The binder described here, an antibody Fv, covered a patch of β-sheet on the mRNA interferase HigB from Janthinobacterium, along with the loops and helices bordering it. This surface mixed aromatic and aliphatic side chains with charges of both signs.

Target sequence: MRIVANKALIDFARKHPLAGEPMQAWRKIIESRPFANFAVLKSIFNATDRVGDYYVFNIGGNKYRIIAAIHFNRQLLFIREVLTHRSTTHGNLDAS

Starting Fv: VH: QITLKESGPTLVKPTQTLTLTCTFSGFGRYVAAVELSWIRQPPGKALEWLASIFSPRAMDYNPSLKSRLTVTKDTSKNQVVLTMTNMDPVDTATYYCARLKIDYLDYWGQGTLVTVSS VL: DIQMTQSPSSLSTSVGDRVTITCRASQDVDAILAWYQQKPGKAPKLLIYDASTLQSGVASRFSGSGSGTDFTFTISSLQPEDVATYFCQQTDELPMTFGQGTKLEIK

Computed backbone of the complex, before any changes:
């Protein structure tokens, strides 16, 4: 599955040095194989939640979240936001 | 029905700061997850992407203009605000806000013409 | 930045004719390409996304194809209301970029 806009991972890892290794591990798994649907994705990333049109990955022992949109038919993943679990301004993630 | 509307000044002097507001409605309970882009179109020219904002913390800027641009989102007011510093006559354009649905722009405001002149 | 080059820059043809507009990206953009219609004094309107997927409420005479660098937009039978400028757009890589447009007129 191809990751679009990988810059968000790089920028977050620069601000949060301990996030770099878990995020690169996540990236490697996503890019290494296709994922036919959410069920296949969740079998690998079992803590992943679906919220409207978005998917929320919990990584680094639930320290970090990656909010992504996924086109399974195109095997594309779009990173929308990368944040810590302790974000005090985390908004509603349900998308239309 | 989904609506987007740009508001702000239509005439700006060179070196001044432009502030434009996009007010959006009709997204129902999903309004907090609305991602918006600012696009401009100089008269008779191609569209140019300026910035996008997903959340108060997640925004992207056109690198060629990044030093002059700030975008903010107030989800409680259903507003996105674009600020562009040091305006020049070459910045004369119609400015649009548009909903970014992941990788395409499916709803557009009517646009506002901003003229930069002495 | 990814340059999007459209061909032709303008086109004049008759009602009922088949119209073909091409868009070339300076590098591979996968299928992350959209087509827009813009009438004079109006905002752009989305017609096609993901290179070939027709937006809801858009007439079936509009179609798109291609992937990678070469994309085609087709109107199967030109109608009077299709007089407009047409743009392609990529979002594979930031900054998202638009083609310069193709102005379509009726003879």
């Amino acid at each position: 599955m191809r990751i679009v806009a990988n810059k968000a991972l790089i920028d977050f890892a620069r601000k949060h040095p301990l996030a770099g290794e878990p995020m690169q591990a996540w990236r490697k798994i996503i890019e290494s194989r296709p994922f036919a649907n959410f069920a296949v994705l969740k079998s690998i990333f079992n803590a992943t939640d679906r919220v409207g049109d978005y998917y929320v990955f919990n990584i680094g022992g639930n320290k970090y979240r990656i909010i992504a949109a996924i086109h399974f038919n195109r095997q594309l993943l779009f990173i929308r936001e990368v944040l810590t679990h302790r974000s005090t301004t985390h908004g509603n993630l349900d998308a239309s | 029905q989904i609506t987007l509307k740009e508001s702000g000044p239509t005439l700006v002097k060179p070196t001044q700061t432009l502030t434009l507001t996009c007010t959006f409605s009709g997204f129902g309970r999903y309004v907090a997850a609305v991602e918006l882009s600012w696009i401009r179109q100089p008269p008779g020219k191609a569209l140019e992407w300026l910035a996008s904002i997903f959340s108060p913390r997640a925004m992207d800027y056109n690198p060629s203009l990044k030093s002059r641009l700030t975008v903010t989102k107030d989800t409680s007011k259903n507003q996105v605000v674009l600020t562009m510093t040091n305006m020049d006559p070459v910045d004369t354009a119609t400015y649009y806000c548009a909903r970014l649905k992941i990788d395409y722009l499916d709803y557009w405001g009517q646009g506002t013409l901003v003229t930069v002149s002495s | 930045d990814i340059q999007m080059t459209q061909s032709p820059s303008s086109l004049s043809t008759s009602v009922g004719d088949r119209v073909t507009i091409t868009c070339r990206a300076s590098q591979d953009v996968d299928a992350i390409l959209a087509w827009y219609q813009q009438k004079p004094g109006k905002a752009p309107k989305l017609l096609i996304y993901d290179a070939s997927t027709l937006q809801s409420g858009v007439a079936s005479r509009f179609s798109g194809s291609g992937s990678g660098t070469d994309f085609t937009f087709t109107i199967s039978s030109l109608q009077p209301e299709d007089v407009a400028t047409y743009f392609c757009q990529q979002t594979d890589e930031l900054p998202m970029t638009f083609g310069q447009g193709t102005k379509l007129e009726i003879k």

All structures and binding outcomes were computed, not measured. HC and LC mark the binder's heavy and light chains, each numbered sequentially rather than by an antibody scheme. Every mutant was built on the best design so far, called the template, and compared with it.

## HC D103Q

HC Asp103, in CDR-H3, rested against the target's Phe78. In the D103Q mutant, the binder's predicted hold on the target was about the same, so the template stayed. Glutamine kept the Phe78 contact, and LC Asp50 picked up a hydrogen bond to target His71. The negative charge at HC 103 seemed dispensable.

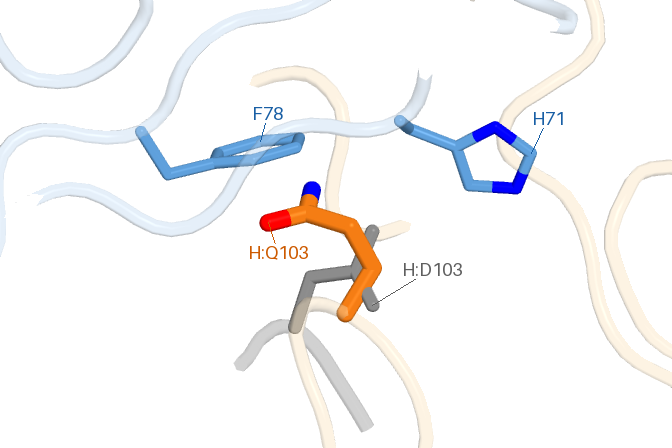
HC D103Q, with the old side chain in gray, the new one in orange and target His71 and Phe78 in blue. Only one of the repeated predictions is pictured each time, with dashes for its possible hydrogen bonds; only those that persist from model to model count as bonds in the text.

## HC R57K

HC Arg57, in CDR-H2, formed a salt bridge with target Glu81. Against the template, R57K came out weaker in the prediction. The mutant could not be placed reliably, so its contacts were unknown, but a positive charge alone apparently did not replace arginine.

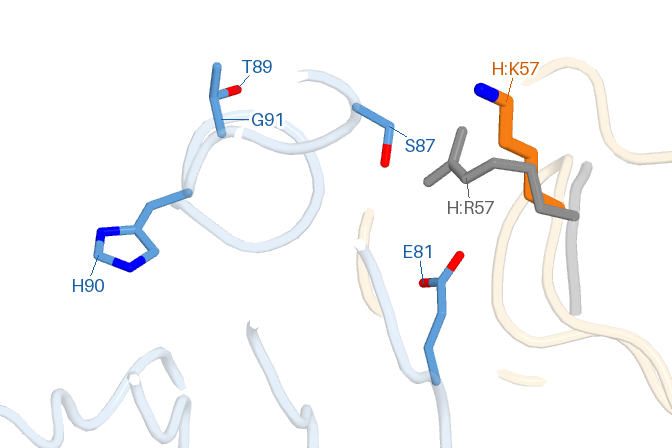
HC R57K beside target Glu81, Ser87, Thr89, His90 and Gly91.

## LC D50W

LC Asp50, in CDR-L2, was linked to target Arg74 by a backbone hydrogen bond. D50W was predicted to weaken binding. No dependable pose emerged; the indole may have been too bulky, or an acid may have better suited the nearby arginine.

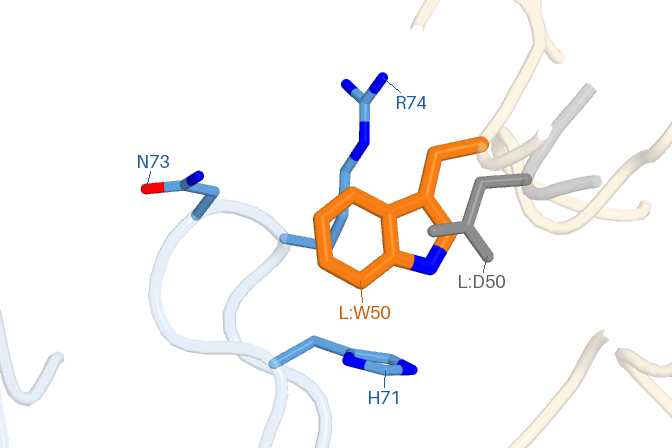
LC D50W with target His71, Asn73 and Arg74.

## HC R57H

Histidine replaced HC Arg57, the salt-bridge partner of target Glu81. In terms of modelled binding, R57H was neither a clear gain nor a loss, and it was not kept. Histidine only grazed Glu81, suggesting that the bridge was not essential. The contacts did not explain why it was tolerated when lysine was not.

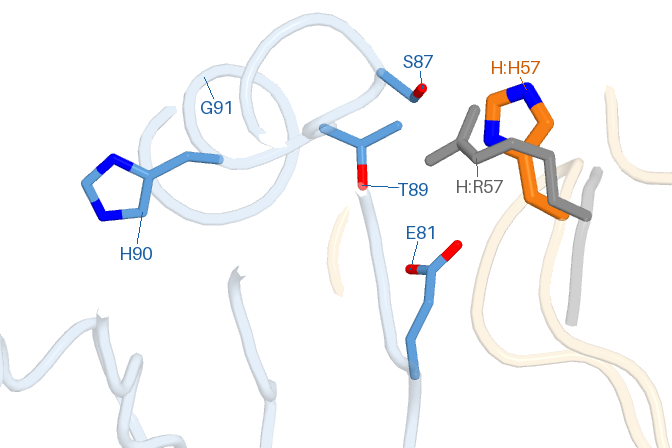
HC R57H near target Glu81, Ser87 and His90.

## HC K101M

HC Lys101, in CDR-H3, made only glancing contact with target Asp53. The binder bearing K101M underperformed the template in predicted binding. Its placement was uncertain, but since methionine keeps much of lysine's length without the charge, lost attraction to Asp53 was a plausible cause.

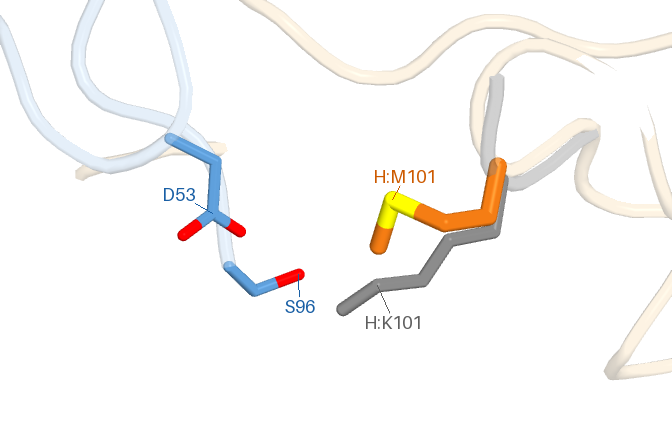
HC K101M laid onto the template's pose, with target Asp53 and Ser96.

## HC A33D

HC Ala33, in CDR-H1, brushed target Tyr54 and Leu93. Given A33D, the mutant was expected to fall short of the template in binding. There was no trustworthy model of the complex, though a carboxylate would probably have paid a price for shedding water beside these largely nonpolar side chains.

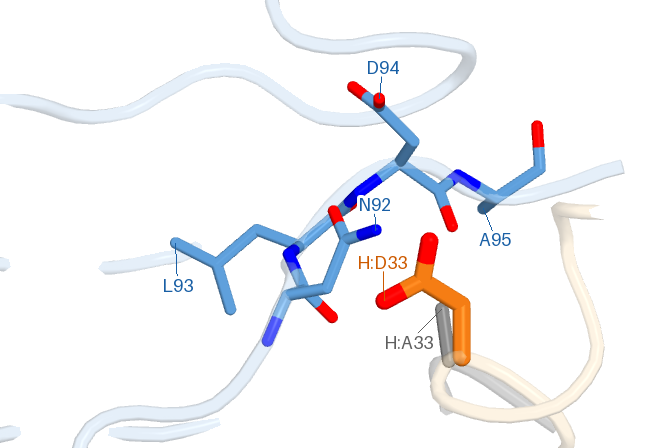
HC A33D superposed on the template's pose, with target Asn92, Leu93, Asp94 and Ala95.

## HC E35D

HC Glu35, in CDR-H1, made a salt bridge to Arg80 on the target's sheet. In the E35D mutant, the computed hold on the target was weaker, and the pose was poorly defined. Aspartate carries the same charge on a side chain one methylene shorter, so it may have lacked the reach.

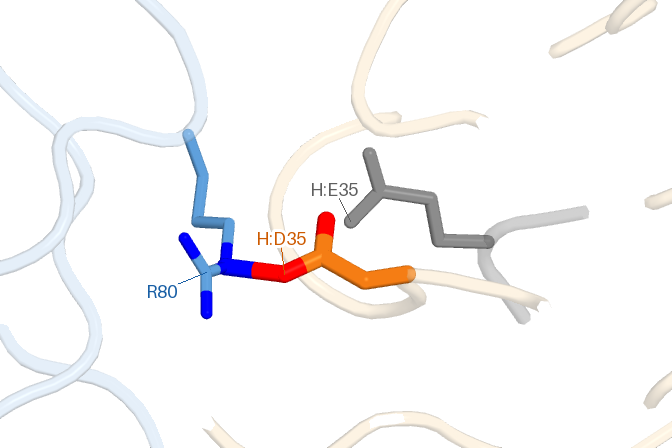
HC E35D and target Arg80.

## HC R57A

This mutation cut HC Arg57 back to a methyl group, removing the guanidinium that paired with target Glu81. Compared with the template, R57A was predicted to be weaker, and it gave no reliable contacts. With histidine tolerated but neither lysine nor alanine, the position perhaps favored a flat, polar group over charge as such.

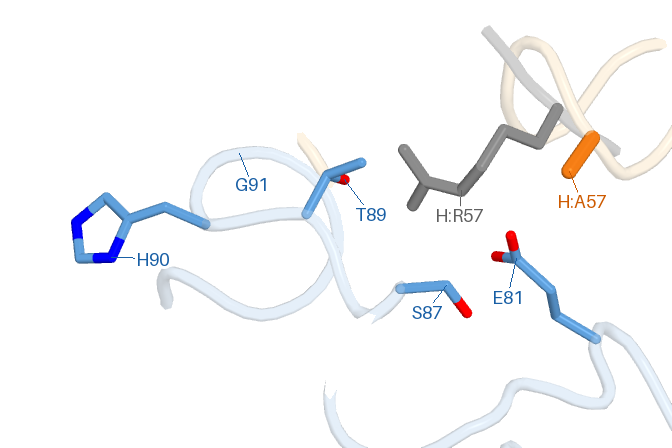
HC R57A with target Glu81, Thr89 and His90.

## LC D30I

LC Asp30, in CDR-L1, lay just within reach of target Arg2 and Leu76. D30I had essentially no effect on predicted binding and was not carried forward. Isoleucine settled against Arg2, while HC Ala32 lost its contact with target Asn92; the two changes may have offset each other.

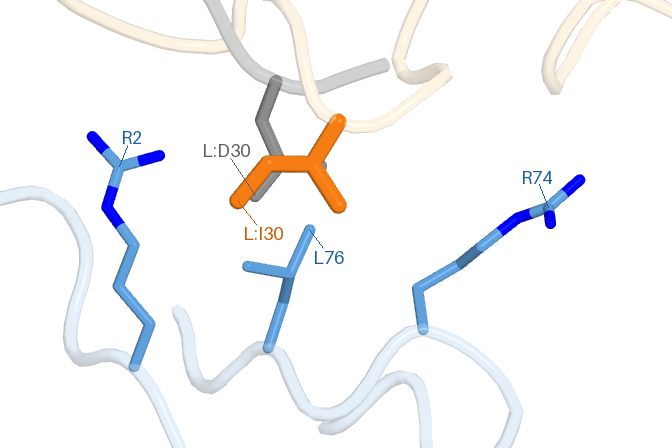
LC D30I among target Arg2, Arg74 and Leu76.

## HC S55K

HC Ser55, in CDR-H2, was hydrogen-bonded to target Glu81. For computed binding, S55K was a step backward from the template. The binding geometry was left unresolved. Although lysine complements glutamate in charge, it was probably too long for a site where a small hydroxyl already reached.

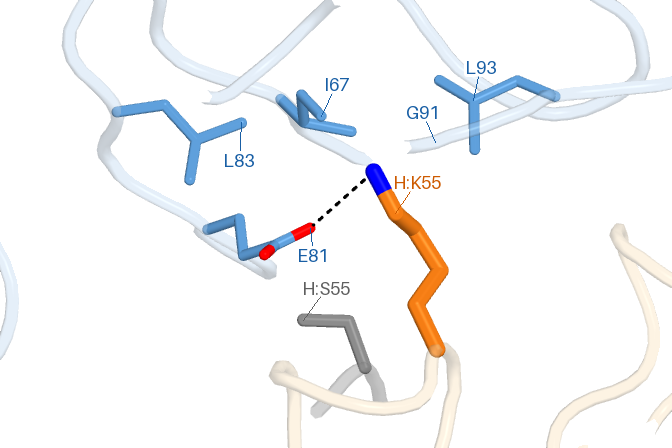
HC S55K with target Ile67, Glu81, Leu83, Gly91 and Leu93.

## HC E35R

This mutation reversed the charge of HC Glu35, the partner of target Arg80. The binder bearing E35R did worse than the template in the prediction. It could not be positioned with confidence, but trading an ion pair for two facing positive charges was the likely problem.

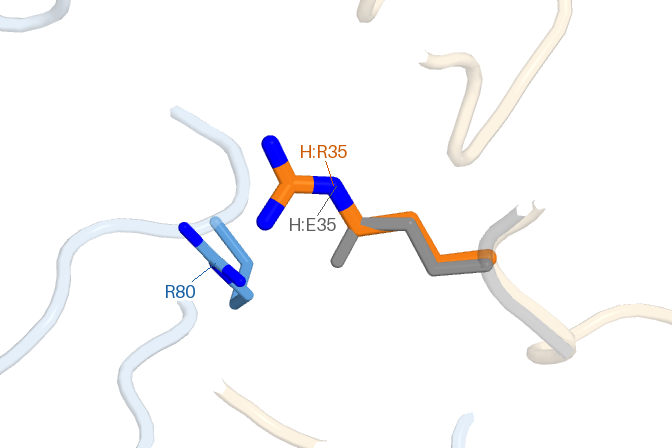
HC E35R laid onto the template's pose, with target Arg80.

## LC D92L

LC Asp92, in CDR-L3, formed a salt bridge with target Arg2. Given D92L, the mutant was expected to far surpass the template in binding, and it became the new template.

Leucine lightly touched target Arg2, Val4, Leu76 and Phe78, while HC Asp103 shifted its packing from target Phe78 to His71. This mostly hydrophobic corner of the sheet probably suited leucine better than a carboxylate, even a paired one. Such light contacts did not fully explain the size of the gain.

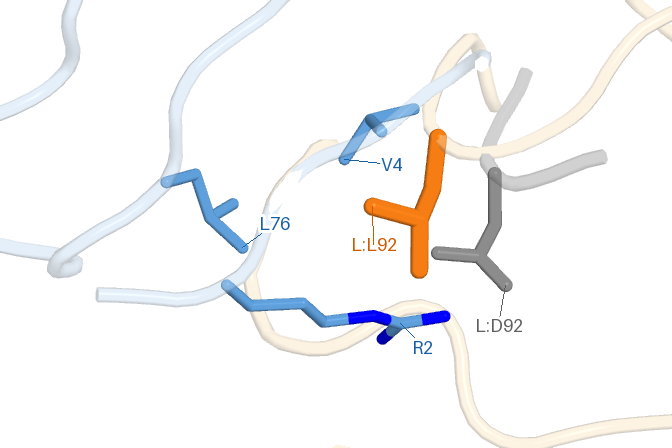
LC D92L beside target Arg2, Val4 and Leu76.

## HC R29M

HC Arg29, in CDR-H1, only skimmed Ala95 near the end of the target chain. In the R29M mutant, the predicted hold on the target was far weaker. No credible pose was obtained, and so slight an original contact could not account for the drop. The arginine may have supported the shape of its loop or contributed longer-range attraction.

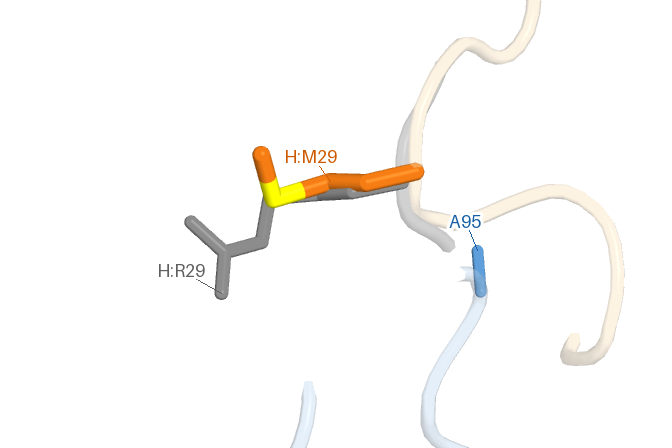
HC R29M superposed on the template's pose, with target Ala95.

## HC A33L

In the current template, HC Ala33 sat against target Tyr54. Set beside that template, A33L was stronger in modelled binding, and it was carried forward with LC D92L.

Leucine kept Tyr54 and also reached target Val51, although HC Phe54 lost contact with target Leu93. Together with the aspartate result, this suggested a hydrophobic niche that alanine had left partly empty.

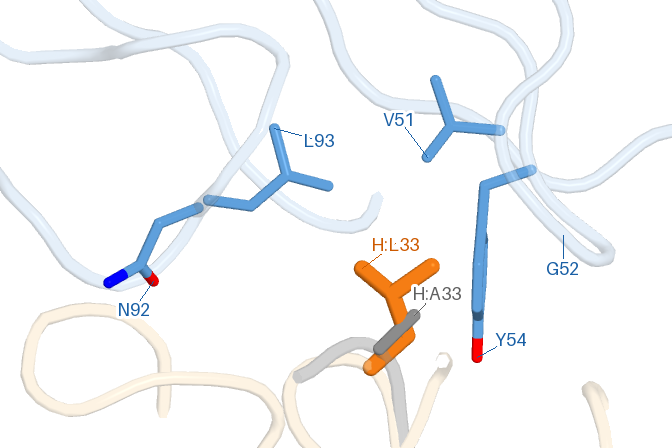
HC A33L with target Val51, Gly52, Tyr54, Asn92 and Leu93.

## LC L92F

LC Leu92 was in light contact with target Arg2, Val4, Leu76 and Phe78. L92F weakened predicted binding. The ring pressed more closely on Arg2 and Leu76, but HC Arg57 lost its packing against target Glu81, as did HC Ile102 against Phe78. The extra bulk may have nudged the Fv out of its best fit.

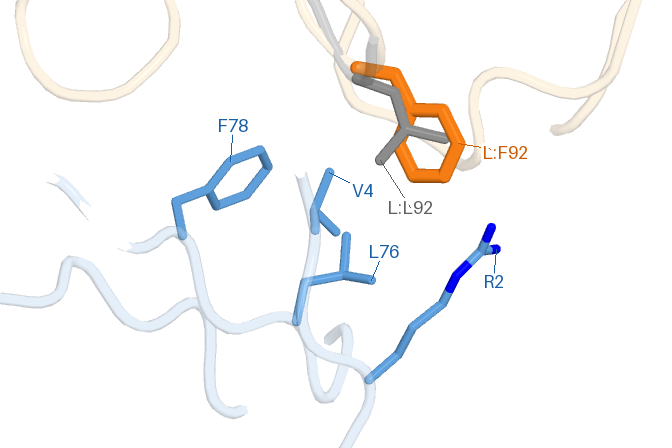
LC L92F among target Arg2, Val4, Leu76 and Phe78.

## HC D103T

By now HC Asp103 lay against target His71 and was hydrogen-bonded to it. In terms of predicted binding, D103T was an improvement, and it joined the template.

Threonine contacted target Phe78 instead, and HC Lys101 gained a salt bridge to target Asp53. A compact, branched side chain may have suited the aromatic ring and helped position the loop. Removing the charge was probably not the whole story, since glutamine had made little difference, albeit on an earlier template.

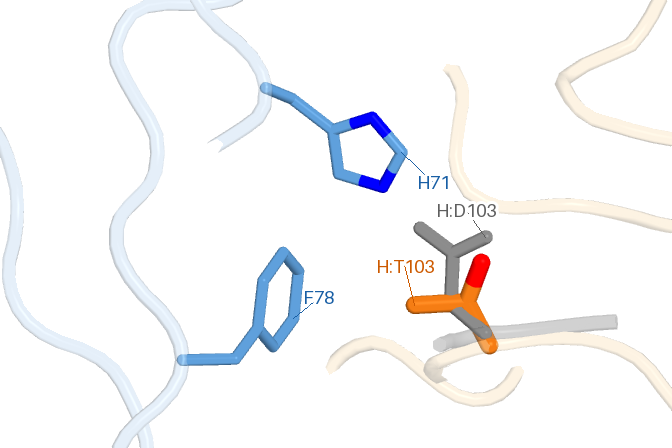
HC D103T with target His71 and Phe78.

## LC L92W

Tryptophan replaced LC Leu92, which still sat loosely by target Arg2, Val4, Leu76 and Phe78. The binder bearing L92W was predicted to underperform the template. The indole lay against Arg2, Val4 and Leu76, but LC Asp30 lost its own contact with Leu76. As with phenylalanine, closer local packing seemed to come at a cost elsewhere.

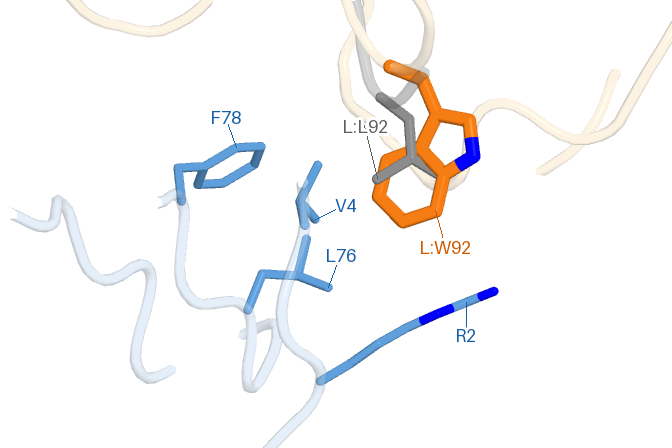
LC L92W beside target Arg2, Val4, Leu76 and Phe78.

## HC E35W

HC Glu35 still held its salt bridge with target Arg80. Given E35W, the mutant was expected to bind less well than the template.

Tryptophan leaned on Arg80 without replacing the ion pair. HC Ala32 also came away from target Asn92, LC Asp30 from target Leu76, and LC Ile32 from target Phe78. All three substitutions here pointed to a need for both glutamate's charge and its length.

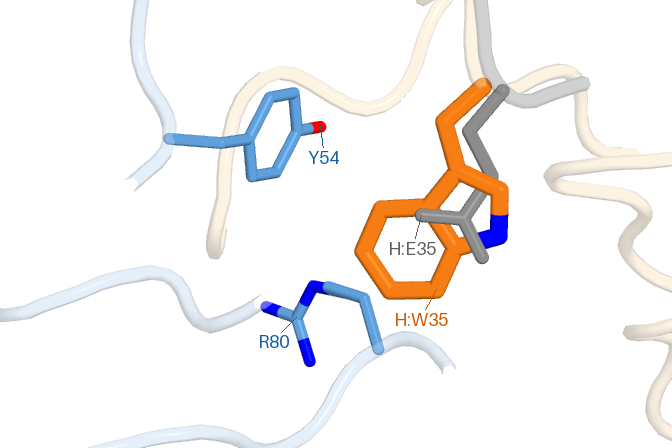
HC E35W with target Tyr54 and Arg80.

## The final design and the target's preferences

The best design combined LC D92L with HC A33L/D103T. It was predicted to bind far better than the starting Fv, and its interface was modelled with confidence.

Final Fv: VH: QITLKESGPTLVKPTQTLTLTCTFSGFGRYVALVELSWIRQPPGKALEWLASIFSPRAMDYNPSLKSRLTVTKDTSKNQVVLTMTNMDPVDTATYYCARLKITYLDYWGQGTLVTVSS VL: DIQMTQSPSSLSTSVGDRVTITCRASQDVDAILAWYQQKPGKAPKLLIYDASTLQSGVASRFSGSGSGTDFTFTISSLQPEDVATYFCQQTLELPMTFGQGTKLEIK

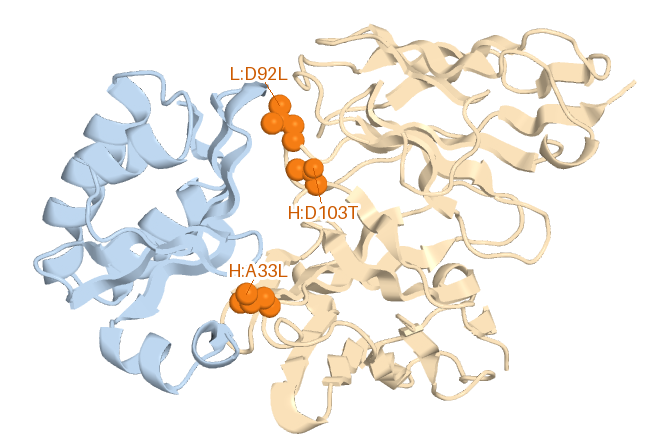
The whole final complex, with the target in pale blue, the binder in pale orange and the side chains changed by LC D92L and HC A33L/D103T as orange spheres.

The predictions favored nonpolar cover over the target's sheet. HC Phe54 lay across target Tyr54, Ile67, Arg80 and Glu81, HC Ile102 on target Ala69 and Phe78, and LC Ile32 on target Leu76 and Phe78, though none of these three was varied. Around them, the preferred side chains were uncharged and moderate in size: leucine at HC 33 against target Val51 and Tyr54, threonine at HC 103 against target Phe78, and leucine at LC 92 near target Val4 and Leu76.

They also favored well-fitted partners for the target's charges: glutamate at HC 35 for Arg80, lysine at HC 101 for Asp53, and serine at HC 55 with arginine at HC 57 for Glu81, histidine being tolerated at HC 57. HC Arg29 was worth keeping despite its marginal contact.

The predictions argued against an acid at HC 33 or LC 92, aromatic bulk in place of LC Leu92 or LC Asp50, lysine at HC 55, and lysine or alanine at HC 57. Matching a target charge was not enough; the side chain apparently needed the length and shape to fit as well.